# A minibinder for a DUF2505 protein, mutation by mutation

The surface covered by this binder combines helices, flanking loops and part of a β-sheet. It belongs to a DUF2505 domain-containing protein from Gammaproteobacteria, and the 90-residue minibinder met it with three helices and a C-terminal tail. Every structure and binding outcome here was computed, not measured.

Target sequence: MKFETRVTWEAPLARVLAMITSRAYVEQRLARMDYESFAVLDCQDEADRFAITTRVLGRPSVKLPALAQKFVKTDQPIEIEQTDSWSRDTAAGTLRIVNKSVSVLSISATMKLTEATGITTNTLTWTVECSVPLVGGKLAEMIADDIRAKAAQNELVSRQILADAF

Starting binder: DDEEEDWLDLARDLLELVRELAKSAKGADGSEKRFVEPFLKVFLEYIKVVREEAKEAGGDEGDKRSRKYLKDLRALLQFFIYGPEFMAFQ

Folding the sequences together gives this model.
Amino acid sequence: MKFETRVTWEAPLARVLAMITSRAYVEQRLARMDYESFAVLDCQDEADRFAITTRVLGRPSVKLPALAQKFVKTDQPIEIEQTDSWSRDTAAGTLRIVNKSVSVLSISATMKLTEATGITTNTLTWTVECSVPLVGGKLAEMIADDIRAKAAQNELVSRQILADAF
Amino acid sequence: DDEEEDWLDLARDLLELVRELAKSAKGADGSEKRFVEPFLKVFLEYIKVVREEAKEAGGDEGDKRSRKYLKDLRALLQFFIYGPEFMAFQ
């Protein structure tokens, strides 16, 4: 399943790119999320290329009855890895999200920064796939809807970080 | 050792699990309703389809499909348990 989202800032592209291609920004975003813990597993910050891999641990938000233990292990933390990669020359990048607890799910996006009329826009083109037969498309749509539903809050957080620290 | 016997026990336990999850969702706030209720509809649809397909195939082919579907059902439950927490965005 493919779809687009956008994030905007009232700021020059160069300022937004400098923020997005920094370890400090990624850490500040994760610190503002409600995760149990997070870590930067790898960060490569070169003249043109910025690449960073993070891991977060969380708990399921759904309380499961004891019967669920017959089908799944219910005491496992949520473990999510995300890898972002950017080229500063092209202001383009990719992201990939891996939920290690849900191996059937694949989430990635391409990203491109553009600027017009004093506004910088990151356009994300998402690809969400789920390998469960018969219903994988419906499950991918549920994830896409969740990405869209969270987009406004994620934009607000990013704008606050830009104002506060960049 | 018989996949048909495993399916009968599994089907009973899944129906009871769905009943308990529906009770748990009664007091759910917006986030549980936004994810739990749509998933339960997909989950029930999947169970119905795969059960009928296993019956129609029958014999050894039915048994092979039932084992594959068991793996898929576990993946669906993992999606349900962990799905709402996927989204670390930029």

All mutations were in the binder. Each mutant was built on the best design so far and compared with it.

## Helices 2 and 3

P38S+L76Y was predicted to diminish binding. Binder P38 had rested against target M142, and binder L76 against target V132 and L139, but the mutant could not be reliably placed on the target. Tyrosine may have been too bulky for that hydrophobic site, though either mutation could have been responsible.

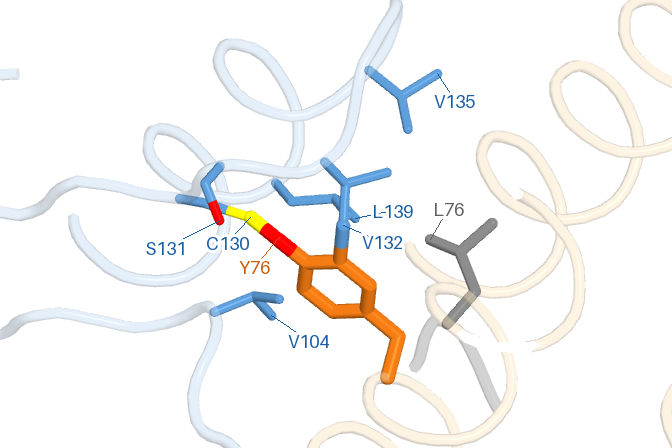
L76Y near target V132, V135 and L139, with the old side chain gray, the new one orange and target residues blue. In every panel, a dashed line is a polar contact in that particular model; the text counts only contacts that most of the models share.

## The tail

A88P was predicted to boost binding. The alanine had only grazed target Q82 and I97, whereas proline nestled against W126 and I147 and made a backbone hydrogen bond to N154. Its ring probably both filled space and stiffened the tail. This mutant became the best design so far.

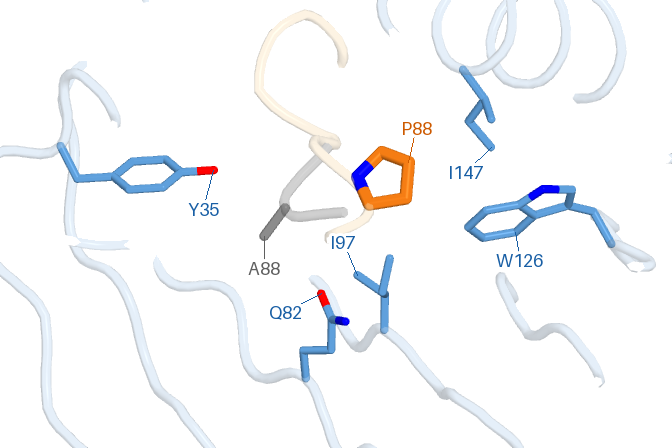
A88P among target Q82, I97, W126 and I147.

Q90D was predicted to be harmful. Glutamine had lain against target M111 and L124. Aspartate instead hydrogen-bonded to Y25 and the backbone of N122, but sat near the negatively charged D84. Repulsion and the lost hydrophobic contacts may have outweighed the new bonds.

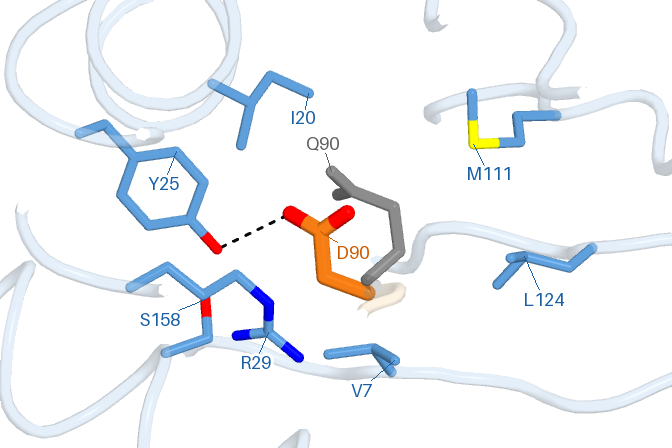
Q90D with target Y25, R29, M111 and L124.

## Helix 1 and the tail

The prediction for D13V+L21Y+F86V was deleterious. Valine at 13 gave up a salt bridge to target K70, although binder D6 and D9 formed others. Position 21 moved from target P65 to S61 and V62, and position 86 from I107 to Y35 and I80. Binder L14 also lost target F71. With so much rearranged, no single mutation could be blamed.

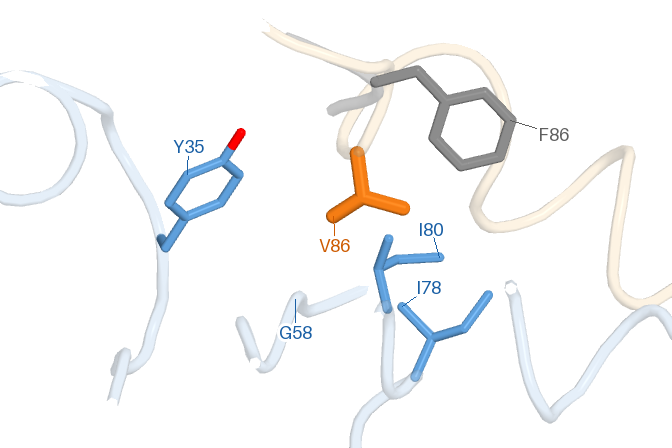
F86V with target Y35, I78 and I80, the old binder overlaid on the new pose.

D9E, a small change in helix 1, was predicted to diminish binding. Neither acid kept a steady contact with the target, so the interface offered no explanation.

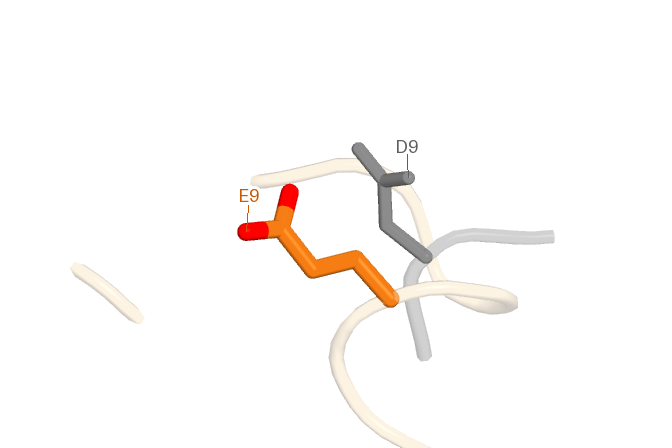
D9E, with the old binder overlaid on the new pose and no target residue near enough to draw.

## The end of helix 3 and the tail

I81Q+Y82F was predicted to be harmful. Glutamine kept isoleucine's contact with target L64 and formed backbone hydrogen bonds with S61 and V62, but left P60. Phenylalanine, lacking tyrosine's hydroxyl, stayed on P60 and I78 while exchanging S101 for R59 and P77. Either shift could have mattered.

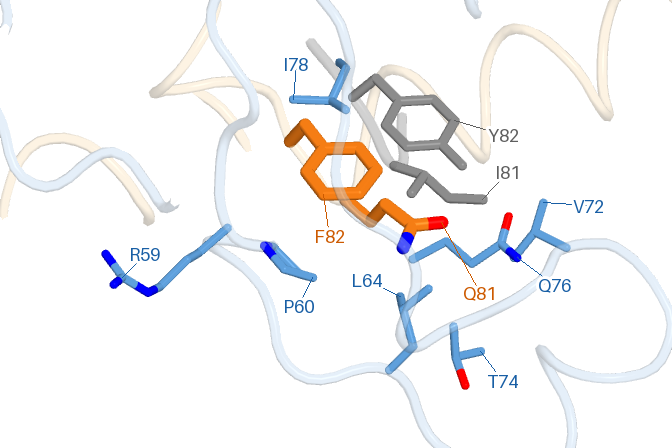
I81Q+Y82F beside target R59, P60, L64 and I78.

Binding was expected to drop with L77Y+M87F+F89V. Position 77 lost target F71, position 87 traded Y35 and K150 for I80, and the small valine at 89 lost L30 and only brushed Q82. Binder P88 also let go of target W126 and N154, suggesting that the tail had been unseated.

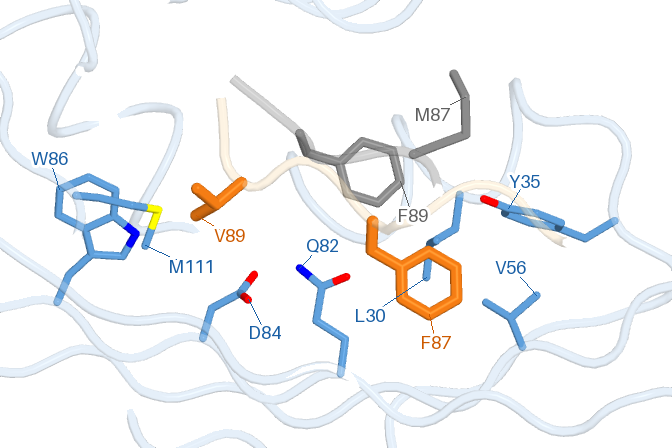
M87F+F89V with target L30, Y35 and Q82, the old binder overlaid on the new pose.

## The edge of helix 2

E53R was predicted to be deleterious. Glutamate had no lasting partner on the target, while arginine reached L134. That added contact did not account for the result.

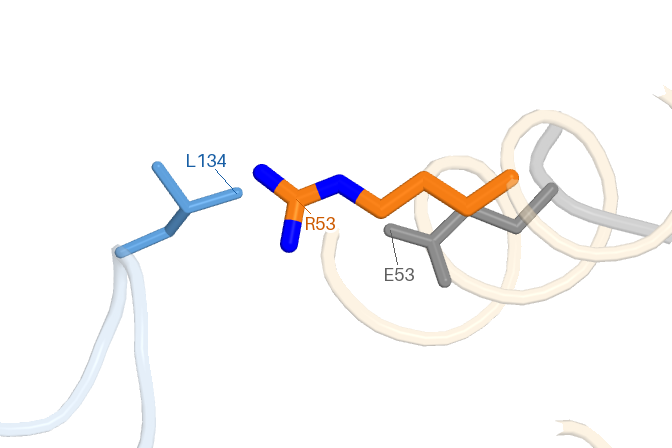
E53R beside target L134, the old binder overlaid on the new pose.

## Along the sheet and its neighboring loop

F89N was predicted to diminish binding. The aromatic ring had lain against target L30 and Q82. Asparagine hydrogen-bonded to R29 and, through its backbone, to Q82, but binder P88 lost its bond to target N154. Polar contacts seemed a poor substitute for a large hydrophobic group here.

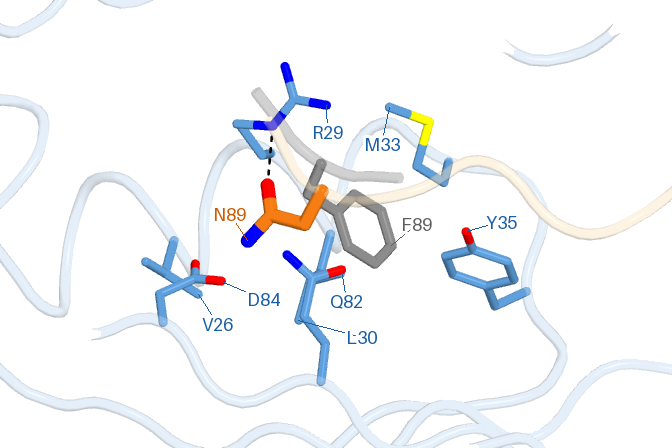
F89N among target R29, L30, M33 and Q82.

Trimming helix 3 with I81V was also predicted to be harmful. Valine still touched target P60 and L64, though with one carbon fewer it may have fitted less snugly. Farther away, binder Q90 lost target M111.

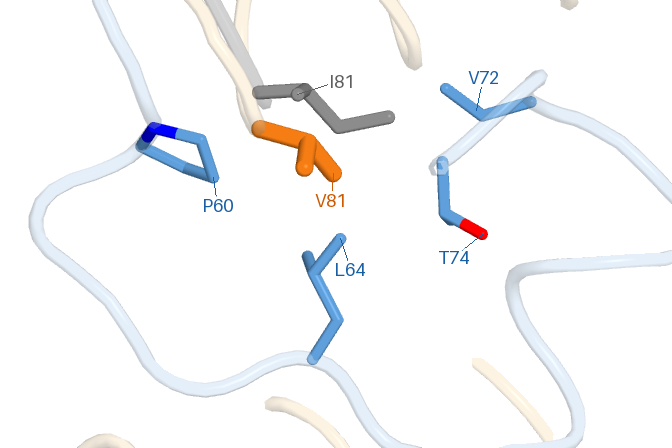
I81V with target P60, L64 and V72.

## The loop before helix 2, and the helical faces

E32Q+K68R+L70R was predicted to be beneficial. Position 32 kept its contact with target V62. Neither arginine in helix 3 engaged the target steadily, although K68 had skimmed target P133 and L70 had touched F71. In the tail, binder M87 gained target M33 and a backbone hydrogen bond to Y35. The benefit may have been indirect and could not be assigned to one mutation. All three were carried forward.

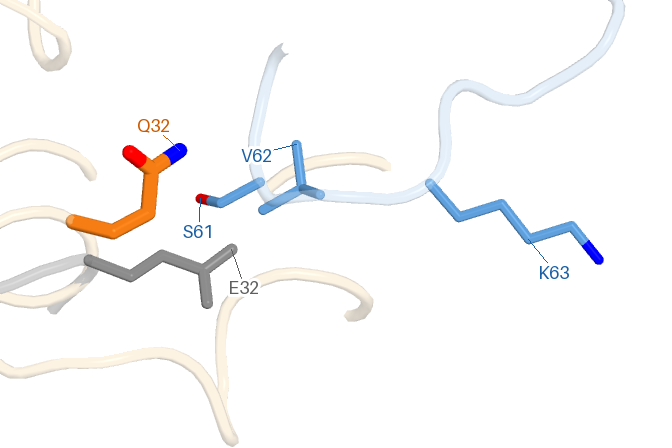
E32Q beside target S61, V62 and K63.

L14Y+F39D+A75G was predicted to diminish binding sharply, and no dependable complex emerged. The original residues had met target F71 (from L14), L139 and M142 (from F39), and V104 (from A75). Putting a charge against hydrophobic side chains is usually costly, but the bulkier tyrosine or the helix-weakening glycine could also have contributed.

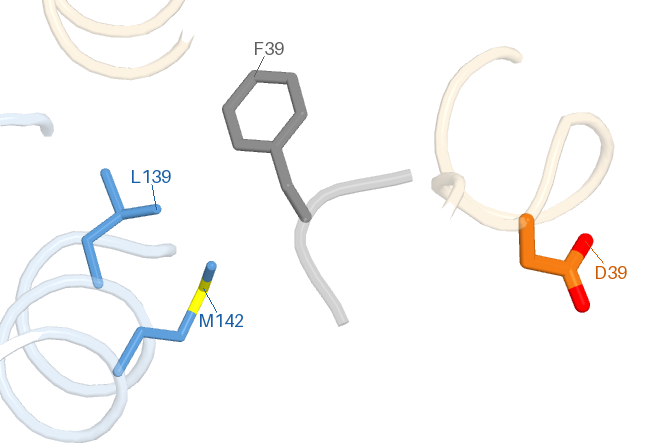
F39D with target L139 and M142, the mutant overlaid on the earlier design's pose.

I81Q, now without Y82F, was predicted to be deleterious. Glutamine retained target P60 and L64 but lost V72, and the salt bridge from binder R34 to target D146 disappeared. Together with I81V, this suggested that the site preferred isoleucine's combination of size and hydrophobicity.

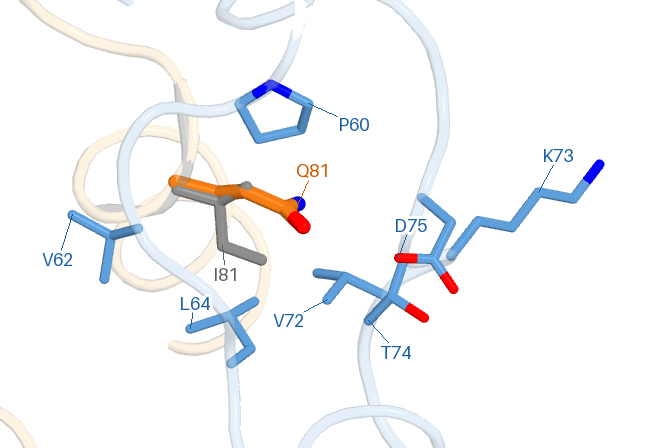
I81Q with target P60, L64 and V72.

E45A was predicted to be helpful, even though it removed a salt bridge from helix 2 to target K138 and alanine made no steady contact in its place. Exposed salt bridges often contribute little, and alanine favors helices, but the contacts themselves did not explain the gain. The mutation was kept.

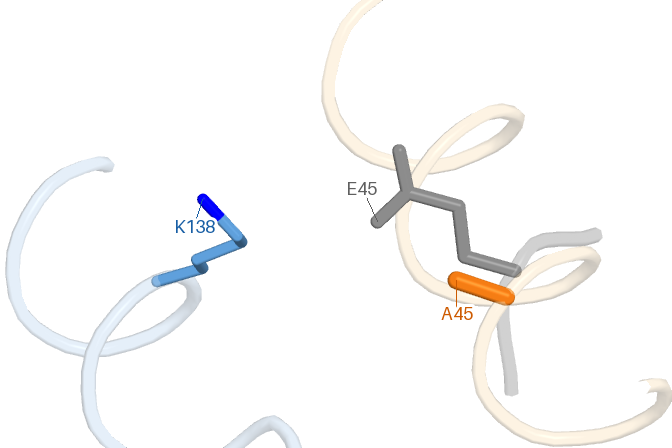
E45A opposite target K138.

S31N+L77F was predicted to boost binding and became the best design so far. In the loop, position 31 exchanged hydrogen bonds to target D146 and K150 for a backbone bond to S61, which binder Q32 now also bonded. Phenylalanine at 77 extended leucine's contact with target F71 to include A68 and V72. Broader hydrophobic coverage may have helped, but neither mutation was tested alone, and the similarly sized tyrosine had lost contact here in an earlier combination.

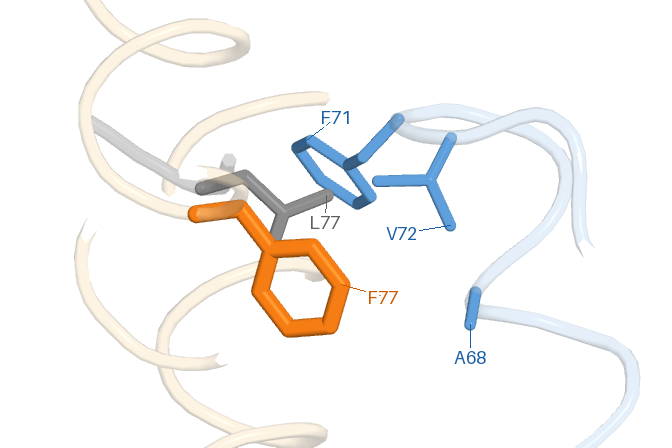
L77F against target A68, F71 and V72.

## Helix 3 beside the target's V132 loop

D72I was predicted to be severely harmful. Both side chains touched target P133, but the mutant lost contacts between binder V42 and target L139, and between binder A75 and target V104. The branched isoleucine may have disturbed how the helices sat.

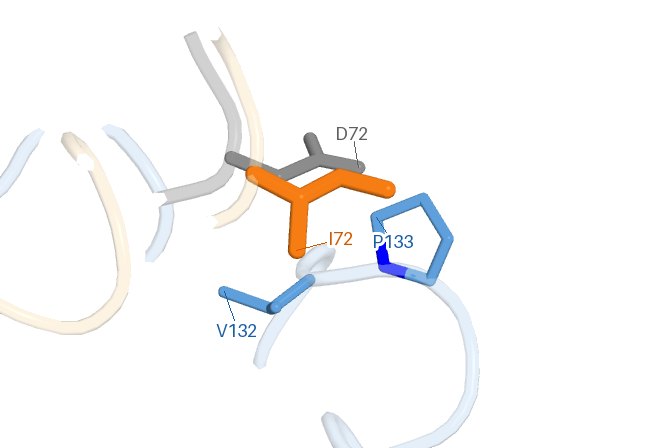
D72I beside target V132 and P133.

A large fall in binding was also predicted for S24Q+P38G+D72I. Glutamine at 24 gained a hydrogen bond to the backbone of target K63, glycine at 38 nearly lost M142, and position 72 stayed on P133. Binder N31 and Q32 both released target S61. Given its result alone, D72I may have been enough to explain the fall.

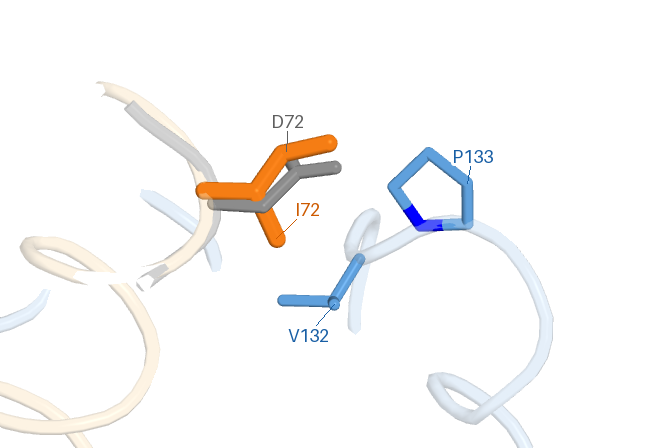
D72I from the triple mutant, with target V132 and P133.

L76V was predicted to be strongly deleterious. Leucine had reached target V132 and L139, and with valine the binder found no credible placement. Valine is shorter and less suited to helices. Considering the earlier tyrosine-containing mutant too, this site appeared to need something close to leucine's shape.

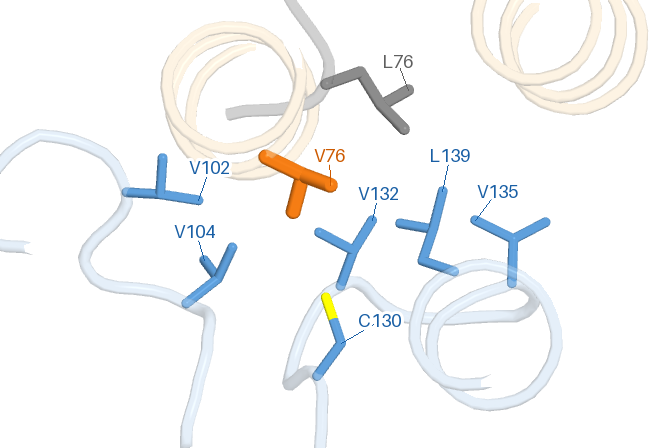
L76V with target V104, V132, V135 and L139, the mutant overlaid on the earlier design's pose.

## The complete interface

The best design overall carried S31N+E32Q+E45A+K68R+L70R+L77F+A88P. It was predicted to bind far better than the starting binder, with a confidently modelled interface.

Final binder: DDEEEDWLDLARDLLELVRELAKSAKGADGNQKRFVEPFLKVFLAYIKVVREEAKEAGGDEGDKRSRRYRKDLRALFQFFIYGPEFMPFQ

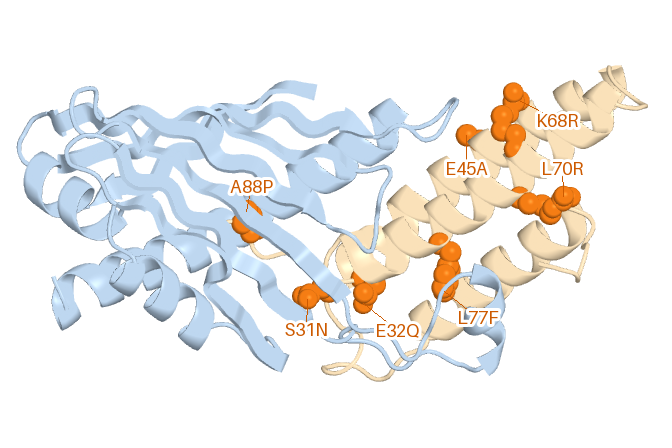
The final complex, with the target pale blue, the binder pale orange and side chains that differ from the start as orange spheres.

The predictions favored hydrophobic coverage of two helical patches on this target. Binder L10, L14, L17 and F77 gathered around target F71. Binder F35, P38, F39, V42, L76 and F79 covered the patch around target L139 and M142. Of these positions, only 76 was tested alone, and it favored leucine. Nearby, the models preferred aspartate to isoleucine at 72, and isoleucine at 81 against target P60 and L64.

In the tail, they favored proline at 88 against target W126 and I147, phenylalanine at 89 against L30, and neutral glutamine over aspartate at 90. Away from these sites, alanine at 45 was preferred to a salt-bridging glutamate.

The changes to avoid, by these predictions, were shrinking L76, I81 or F89, placing an acid near target D84, and giving up close hydrophobic contact for extra hydrogen bonds.